# Editing a minibinder against a single-stranded DNA-binding protein

The target is a single-stranded DNA-binding protein from Hyphomicrobiales, or possibly one domain of it.

Target sequence: MKSVNRFTIHGNVGSVAPFDKSTRVNIATNRNWRDEQGHVKEATDWVQVTVLEEKQAAWVAENAKPGDVVLVEGRISNNSFKRNGETVYTTDLIASTFNVFPKP

The binder is a helical miniprotein of 93 residues.

Starting sequence: SLKAFREKLEEKIENTEDPEERERYKRALEFLYQLFGASAIEESGMSVSEAEEHLLTQKAVVKEYLDDPDYREVAKEKLKGLDTILEVAKELQ

The predicted pose of the binder on its target:
């Protein structure tokens, strides 16, 4: 049986940060609900997606702009790296598909 | 693999006589590269059925934009690409 590790993020670009061989994109997603009194509540969840494939990362850095709608799918992976002698632990959302809807 | 999609689309581009159908396949190939990235297409271990799952998710969400006047034309173009790639996915399976 095949494992499942998959995310889907549909939202708006907040920021795009290019790096040497990758691009990180912060995406705003909105949710709403009703509380126990029936009042509508809203929240914005910020989610960072990482594009690791070099050509895809470059394309995203050039083509995804703040405010654009995006639809991204991929996998979730824990990673670590060294920074100034300290180990940094991350949970990364790694893009497989990255679909950009440029603002009209 | 995603390479199979590229190979099938290239075959269709070469073997299709109708100019409009050939252009449809060319645009679908371009969209495949934009969506997954070039290196993933050539080197990814993603199966055809796994890629199809991504494409169906993409399609479901893109269809909602047909009701938005600001995005309707972009949604139509994306759906043309998605439907063409999904046609190929069925042929590969």
């Amino acid at each position: 049986m095949k494992s499942v590790n998959r995310f889907t993020i549909h939202g708006n670009v907040g920021s795009v940060a290019p790096f040497d061989k990758s691009t990180r994109v912060n995406i705003a997603t909105n949710r709403n609900w009703r509380d126990e009194q029936g009042h509508v509540k809203e929240a914005t969840d910020w989610v960072q997606v990482t594009v690791l494939e070099e050509k895809q990362a470059a394309w995203v850095a050039e083509n995804a702009k703040p405010g654009d709608v995006v639809l991204v799918e991929g996998r979730i992976s824990n990673n670590s790296f060294k920074r100034n002698g300290e180990t940094v632990y991350t949970t990364d959302l790694i893009a497989s598909t990255f679909n950009v809807f440029p603002k009209p | 693999s995603l390479k199979a999609f590229r190979e099938k689309l290239e075959e269709k581009i070469e073997n299709t006589e109708d100019p409009e159908e050939r252009e449809r396949y060319k645009r679908a190939l371009e969209f495949l590269y934009q969506l997954f990235g070039a290196s993933a297409i050539e080197e990814s271990g993603m199966s055809v059925s796994e890629a199809e799952e991504h494409l169906l998710t993409q399609k479901a969400v893109v269809k909602e934009y047909l009701d938005d006047p600001d995005y309707r034309e972009v949604a139509k173009e994306k759906l043309k690409g998605l439907d063409t790639i999904l046609e190929v996915a069925k042929e590969l399976q």

The site on the target centres on strands that mix nonpolar residues (Val69, Leu71, Phe98, Phe101) with polar ones (His10, Glu73, Thr97, Asn99). Beside them lie a helix carrying Gln56 and Trp59, and loops carrying Arg6, Glu53 and Pro104. None of these binders was made or tested; all structures and outcomes are computed.

## 1. Phe31Ser and Thr57Ser

Binder Phe31, in helix 2, only grazes target Asn99. Binder Thr57, in helix 4, hydrogen-bonds to target Arg6 and rests against Glu73. True or false: relative to the starting design, Phe31Ser with Thr57Ser is predicted to favor binding.

Prediction: False; it would strongly disfavor binding. The variant has no reliable bound arrangement and is dropped. Both edits remove nonpolar bulk, which may support the fold or the interface, but their effects cannot be separated.

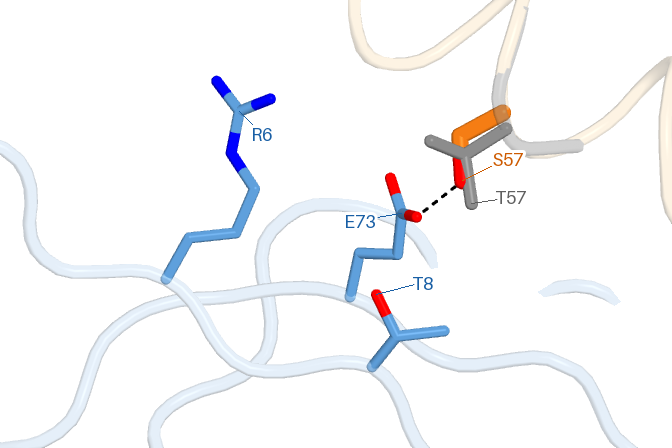
Thr57Ser near target Arg6, Thr8 and Glu73, with the old side chain gray, the new one orange and target residues blue. Throughout, dashed lines are the polar contacts of just the one model drawn; the description keeps to bonds found in a majority of the models.

## 2. Lys80Glu and Thr84Ile

Lys80 and Thr84 lie in binder helix 5, and neither keeps a contact with the target. Does the variant with Lys80Glu and Thr84Ile show enhanced predicted affinity over the starting design?

Prediction: Yes, enhanced, and both edits are carried forward. The new residues also stay off the target, so contacts do not explain the gain. An effect on overall charge or helix stability is possible.

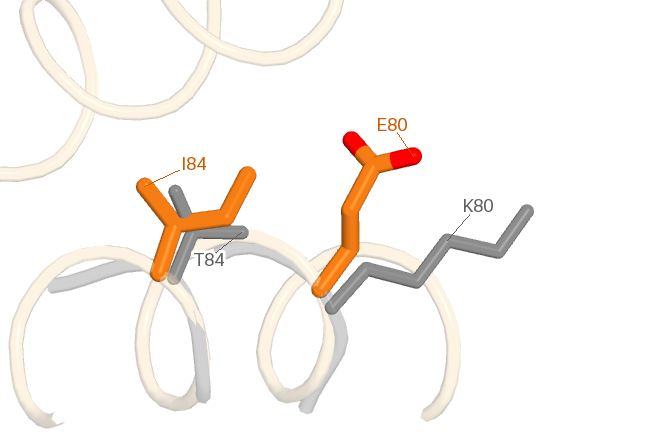
Lys80Glu and Thr84Ile, with no target residue near enough to draw.

## 3. Gln34Leu and Phe36His

In binder helix 2, Gln34 lies against target Trp59, and Phe36 against target Thr97. Is Gln34Leu with Phe36His expected to compromise recognition, compared with the best design so far?

Prediction: Yes, recognition is compromised, and the edits are dropped. Both new residues keep those partners, and His36 adds a hydrogen bond to the backbone of target Ser96. Around target Thr97, however, binder His54 loses its contact and binder Gln58 trades a hydrogen bond for packing. The added bond may not repay these disturbances.

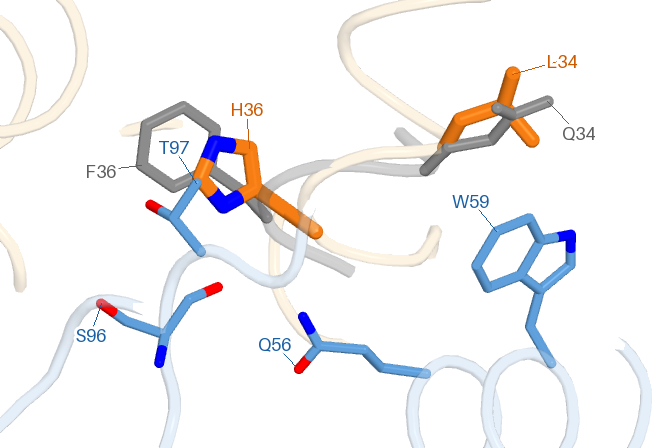
Phe36His and Gln34Leu beside target Gln56, Trp59, Ser96 and Thr97.

## 4. Val62Ala and Lys78Asn

Binder Val62 (helix 4) and Lys78 (helix 5) both touch target Phe101. Lys78 also lies against target Asn99, hydrogen-bonding to it and to the Val100 backbone. Against the best design so far, is Val62Ala with Lys78Asn predicted to be affinity-enhancing, affinity-reducing or affinity-neutral?

Prediction: Affinity-enhancing, and both edits are kept. Asn78 retains the Asn99 bond and the Phe101 contact, while Ala62 hardly reaches the ring. Binder Val74 now meets Phe101, and binder Gln58 settles against Asn99, giving up bonds to target Glu73 and Thr97. The two shorter side chains may let the helices seat better.

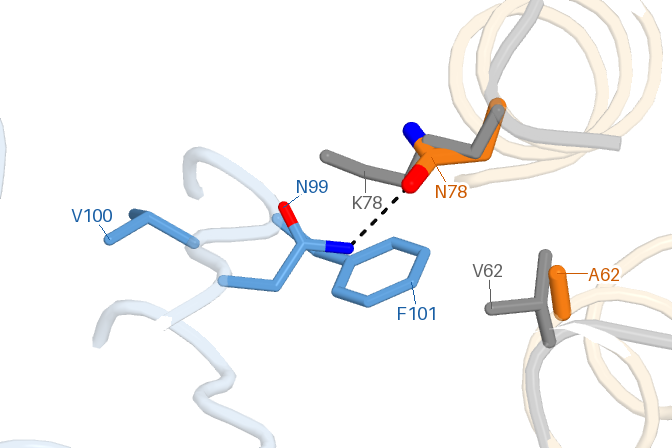
Lys78Asn and Val62Ala beside target Asn99, Val100 and Phe101.

## 5. Ser39Arg and Thr57Lys

Binder Ser39, in helix 3, hydrogen-bonds to target Glu53 through both backbone and side chain. Binder Thr57 bonds to target Arg6 and touches Leu71 and Glu73. True or false: relative to the best design so far, Ser39Arg with Thr57Lys is expected to favor binding.

Prediction: False; it would strongly disfavor binding, so neither edit stays. Arg39 still touches target Glu53, and Lys57 touches target Thr8 and Glu73, but the hydrogen bonds are gone and no salt bridge replaces them. Long cations probably fit poorly where short hydroxyls served, and Arg6 may repel the lysine.

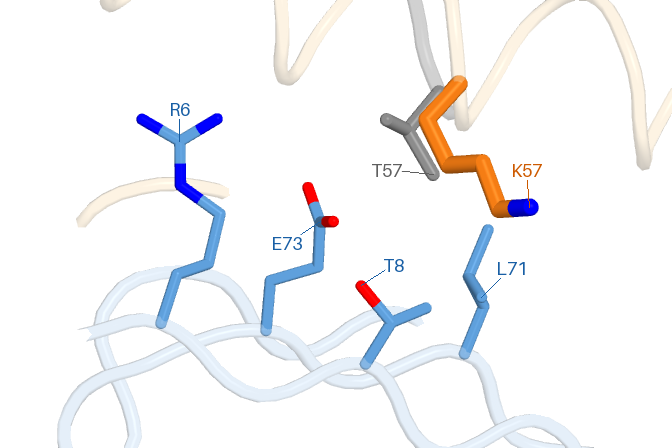
Thr57Lys among target Arg6, Thr8, Leu71 and Glu73.

## 6. Glu42Asn and Gln58Arg

Binder Glu42, in helix 3, has no lasting target contact. Binder Gln58, in helix 4, nestles against target Leu71 and Asn99, hydrogen-bonding to the backbone of the first and the side chain of the second. Does Glu42Asn with Gln58Arg enhance computed affinity over the best design so far?

Prediction: No, it is greatly diminished. No dependable complex emerges, and the variant is discarded. Arginine may be too long for this central position, though Glu42Asn could contribute.

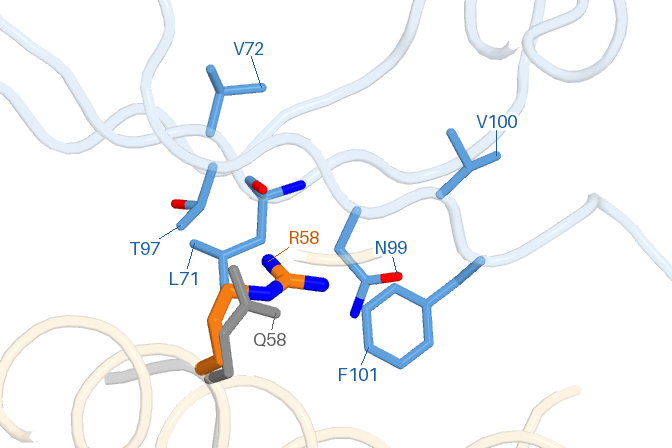
Gln58Arg overlaid on the earlier design's pose, near target Leu71, Thr97, Asn99 and Phe101.

## 7. Gln34Ser and Leu35Gly

Binder Gln34 touches target Trp59 and hydrogen-bonds to the Phe98 backbone. Its neighbor Leu35 covers target Thr97 and Asn99, while its backbone bonds to target Gln56 and Phe98. Does Gln34Ser with Leu35Gly compromise modelled recognition?

Prediction: Yes, severely, and the best design so far stands. The variant cannot be placed on the target with confidence. Glycine removes the leucine's packing and may loosen the helix that presents those backbone bonds, while serine may be too short to reach Phe98.

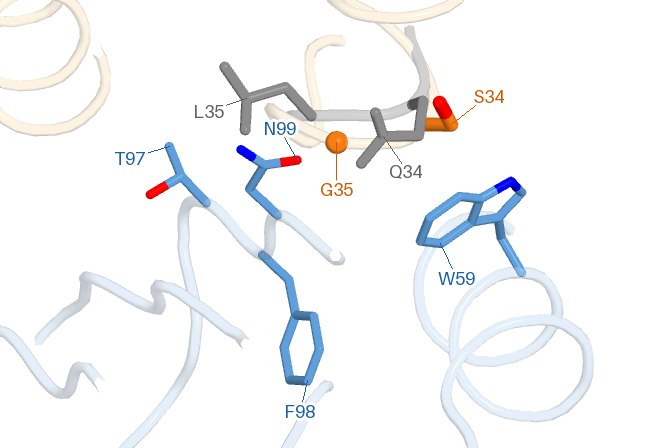
Leu35Gly and Gln34Ser beside target Trp59, Thr97, Phe98 and Asn99.

## 8. Phe31Ile and Gln58Tyr

Binder Phe31 now rests on target Asn99, and binder Gln58 bonds to that same residue and to the target's Leu71 backbone. Is Phe31Ile with Gln58Tyr expected to enhance, reduce or preserve the affinity of the best design so far?

Prediction: Strongly affinity-reducing; the edits are dropped. Without a trustworthy complex, there are no new contacts to read. A rigid tyrosine ring plausibly crowds the space that glutamine fits, but losing Phe31 may matter too.

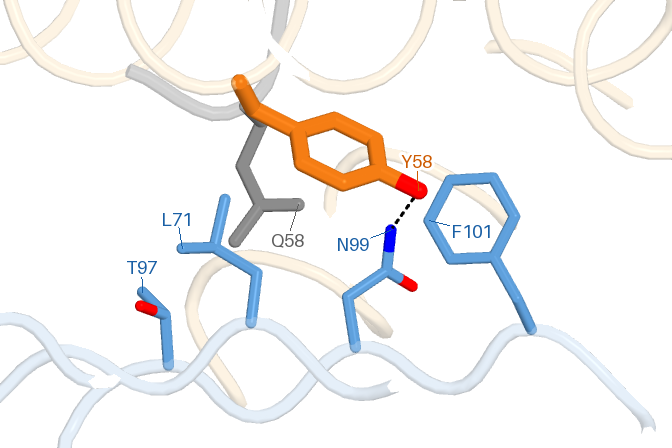
Gln58Tyr among target Leu71, Thr97, Asn99 and Phe101.

## 9. Ile41Val and Lys63Glu

Neither binder Ile41 (helix 3) nor Lys63 (helix 4) consistently touches the target. True or false: relative to the best design so far, Ile41Val with Lys63Glu is predicted to favor binding.

Prediction: True, and both edits are carried forward. Neither new residue engages the target, and binder Gln58 loses its bond to the backbone of target Leu71, so the contacts offer no explanation. Altered packing within the binder or a more negative surface might be responsible.

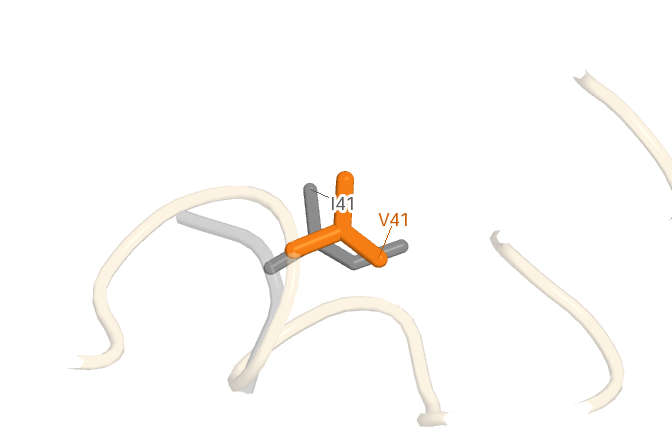
Ile41Val, with no target residue near enough to draw.

## 10. Gln34Lys and Leu35Tyr

Binder Gln34 and Leu35 both hydrogen-bond to the backbone of target Phe98, and between them cover target Trp59, Thr97 and Asn99. Does the variant with Gln34Lys and Leu35Tyr show enhanced predicted affinity over the best design so far?

Prediction: No, sharply diminished. It finds no convincing binding position and is set aside. Tyrosine may be too bulky to let the backbones meet, and lysine may not reproduce the glutamine's bond.

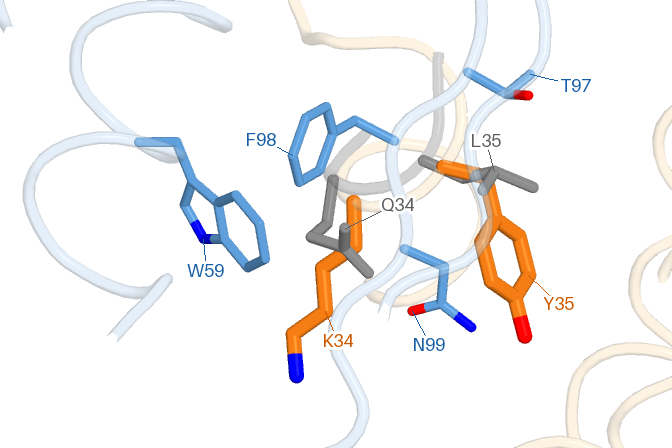
Leu35Tyr and Gln34Lys beside target Trp59, Thr97, Phe98 and Asn99.

## 11. Gln34Trp and Gln58His

Binder Gln34 spans target Trp59 and the Phe98 backbone, while binder Gln58 touches target Leu71 and bonds to Asn99. Is Gln34Trp with Gln58His expected to compromise recognition?

Prediction: Yes, recognition is compromised, and the best design so far remains. Trp34 lies against Trp59 without the Phe98 bond. His58 keeps Leu71 but bonds to target Thr97 instead of Asn99, which also loses contact with binder Phe31. The rings appear to fit, yet seem poor substitutes for the two amides.

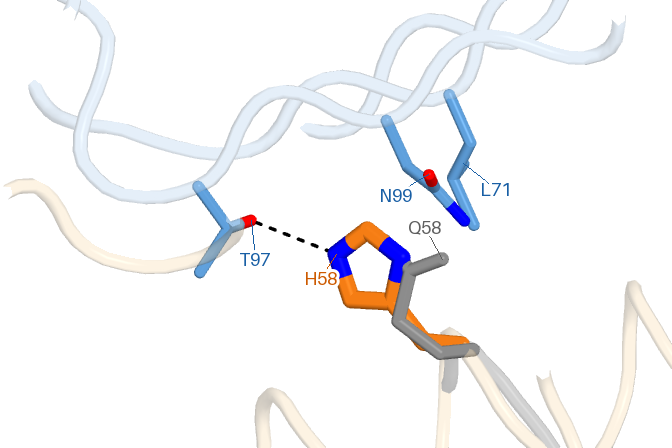
Gln58His beside target Leu71, Thr97 and Asn99.

## 12. Tyr65Phe and Tyr71Trp

Binder Tyr65, in helix 4, touches target His10 and Val69 and hydrogen-bonds to the histidine. Tyr71, in a binder loop, contacts target Val69, Phe101 and Pro104. Against the best design so far, is Tyr65Phe with Tyr71Trp computed to be affinity-enhancing, affinity-reducing or affinity-neutral?

Prediction: Affinity-reducing by a wide margin; neither edit is kept. Phe65 additionally reaches target Phe101, and Trp71 reaches target Pro102 and Lys103. Yet the His10 bond disappears, and binder Glu53 and Thr57 lose hydrogen bonds to target Arg6, which gains a salt bridge with binder Glu50. The broader packing may come at the cost of shifting helix 4.

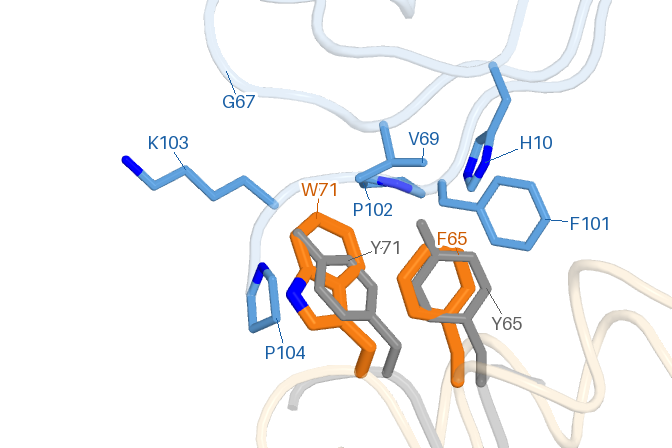
Tyr71Trp and Tyr65Phe near target His10, Val69 and Phe101 through Pro104.

## 13. Phe36Ala and Asp70Asn

Binder Phe36 leans on target Thr97, and Asp70, in a binder loop, on target Pro104. True or false: relative to the best design so far, Phe36Ala with Asp70Asn is expected to favor binding.

Prediction: False; it would heavily disfavor binding, and the variant is dropped. Ala36 leaves Thr97 and merely brushes target Gln56 and Ser96, while Asn70 keeps Pro104. Lost aromatic packing is a likely cause, although removing the negative charge may also count.

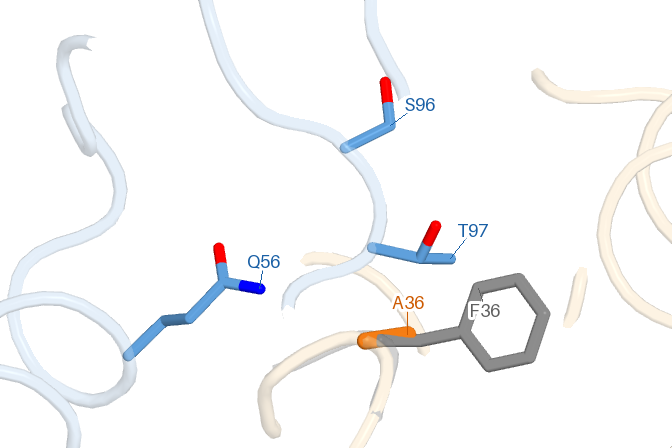
Phe36Ala beside target Gln56, Ser96 and Thr97.

## 14. Gln34Lys and His54Asn

Binder Gln34 contacts target Trp59 and Phe98. Binder His54, in helix 4, sits against target Glu73 and Thr97 and hydrogen-bonds to the glutamate. Does Gln34Lys with His54Asn enhance modelled affinity over the best design so far?

Prediction: No, it is greatly diminished, and both edits are discarded. The new residues keep their packing partners but lose the bonds to Phe98 and Glu73. Binder Phe31 and Gln58 also stop packing against target Asn99. This suggests that proximity alone cannot replace well-aimed hydrogen bonds.

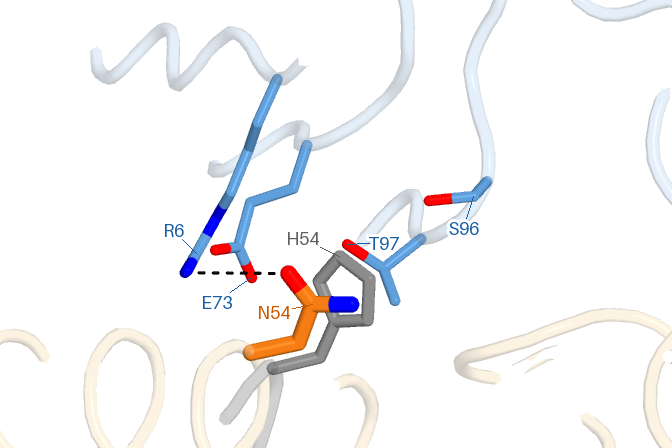
His54Asn among target Arg6, Glu73, Ser96 and Thr97.

## 15. His54Ala and Asp70Thr

Binder His54 engages target Glu73 and Thr97, and binder Asp70 meets target Pro104. Is His54Ala with Asp70Thr predicted to compromise recognition?

Prediction: Yes, recognition is compromised, leaving the best design so far unchanged. Ala54 scarcely reaches either partner, while Thr70 still touches Pro104. Binder Glu53 and Thr57 lose their hydrogen bonds to target Arg6, and binder Tyr71 leaves Pro104, so both ends of the interface seem to loosen.

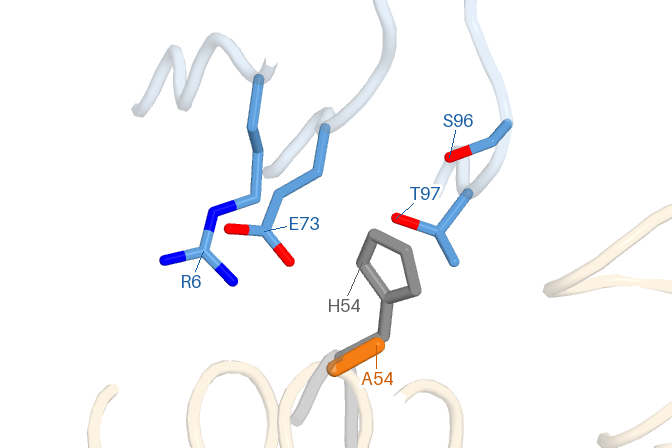
His54Ala among target Arg6, Glu73, Ser96 and Thr97.

## 16. Thr57Ile and Asp70Leu

Binder Thr57 bonds to target Arg6 and touches Leu71 and Glu73; binder Asp70 adjoins target Pro104. Is Thr57Ile with Asp70Leu expected to enhance, reduce or preserve the affinity of the best design so far?

Prediction: Strongly affinity-reducing, so the edits are dropped. Ile57 retains only Glu73, having no hydroxyl to offer Arg6. Leu70 touches Pro104, but binder Tyr71 no longer does. Nonpolar replacements probably suit one or both of these positions poorly.

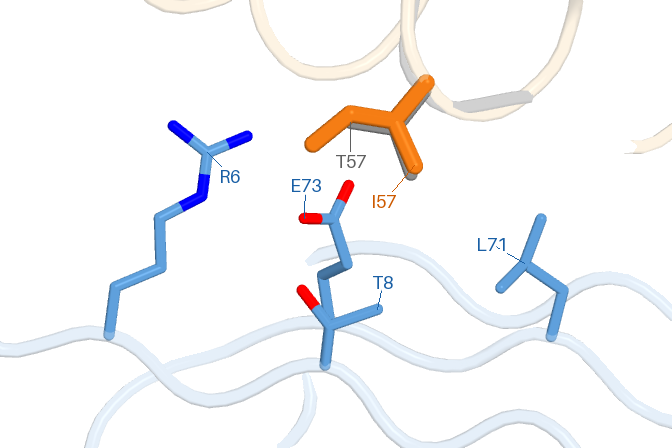
Thr57Ile among target Arg6, Thr8, Leu71 and Glu73.

## 17. His54Ser and Val61Phe

Binder His54 bonds to target Glu73 and lies against it and Thr97. Further along helix 4, Val61 touches target His10 and Leu71. True or false: relative to the best design so far, His54Ser with Val61Phe is predicted to favor binding.

Prediction: False; it would disfavor binding, and neither edit stays. Ser54 keeps the Glu73 bond without the packing, and Phe61 keeps valine's partners. Binder Glu53 and Thr57 lose their hydrogen bonds to target Arg6. A smaller residue at one position and a larger one at the other may tilt the helix.

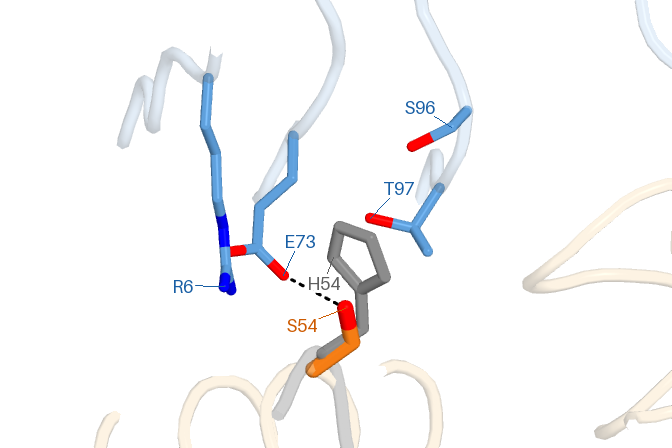
His54Ser among target Arg6, Glu73, Ser96 and Thr97.

## The resulting design and what the target wants

The best design overall is variant 9, which carries Ile41Val, Val62Ala, Lys63Glu, Lys78Asn, Lys80Glu and Thr84Ile. It is predicted to bind far better than the start, with a confidently modelled interface.

Final sequence: SLKAFREKLEEKIENTEDPEERERYKRALEFLYQLFGASAVEESGMSVSEAEEHLLTQKAVAEEYLDDPDYREVAKENLEGLDIILEVAKELQ

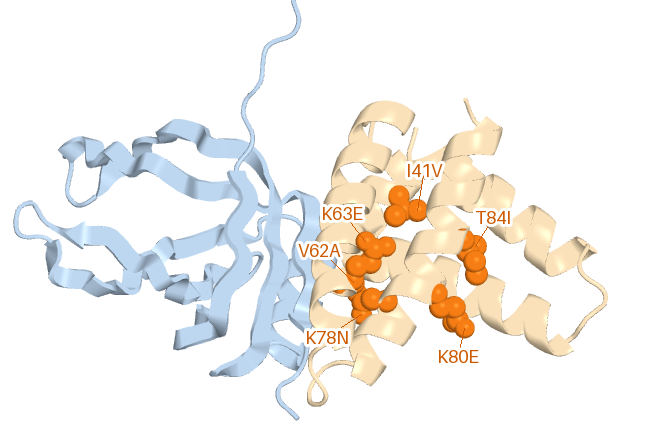
The final complex, with the target pale blue, the binder pale orange and side chains that differ from the start as orange spheres.

Along binder helix 4, the predictions favor side chains that both pack and hydrogen-bond: His54 for target Glu73, Thr57 for target Arg6, Gln58 for target Asn99 and Tyr65 for target His10. Binder Glu53 adds a salt bridge to Arg6, and the compact Val61 covers target Leu71.

In binder helix 2, they favor Gln34 and Leu35 bonded to the target's Phe98 backbone, flanked by the aromatic Phe31 and Phe36. In helix 3, the small hydroxyl of Ser39 suits target Glu53. Around target Phe101 and Pro104, they favor binder Asp70, Tyr71 and Val74 with the short pair Ala62 and Asn78. Each retained pair of edits removes a lysine, hinting that a more negative binder is preferred, though charge is never varied alone.

The predictions argue against long cations at binder positions 34, 39, 57 and 58, larger rings at 35, 58, 61 and 71, and trimming 31, 35, 36 or 54. Because every variant pairs two edits, these single-position preferences remain inferences. Overall, the predictions favor keeping the polar core intact and adjusting the residues around it.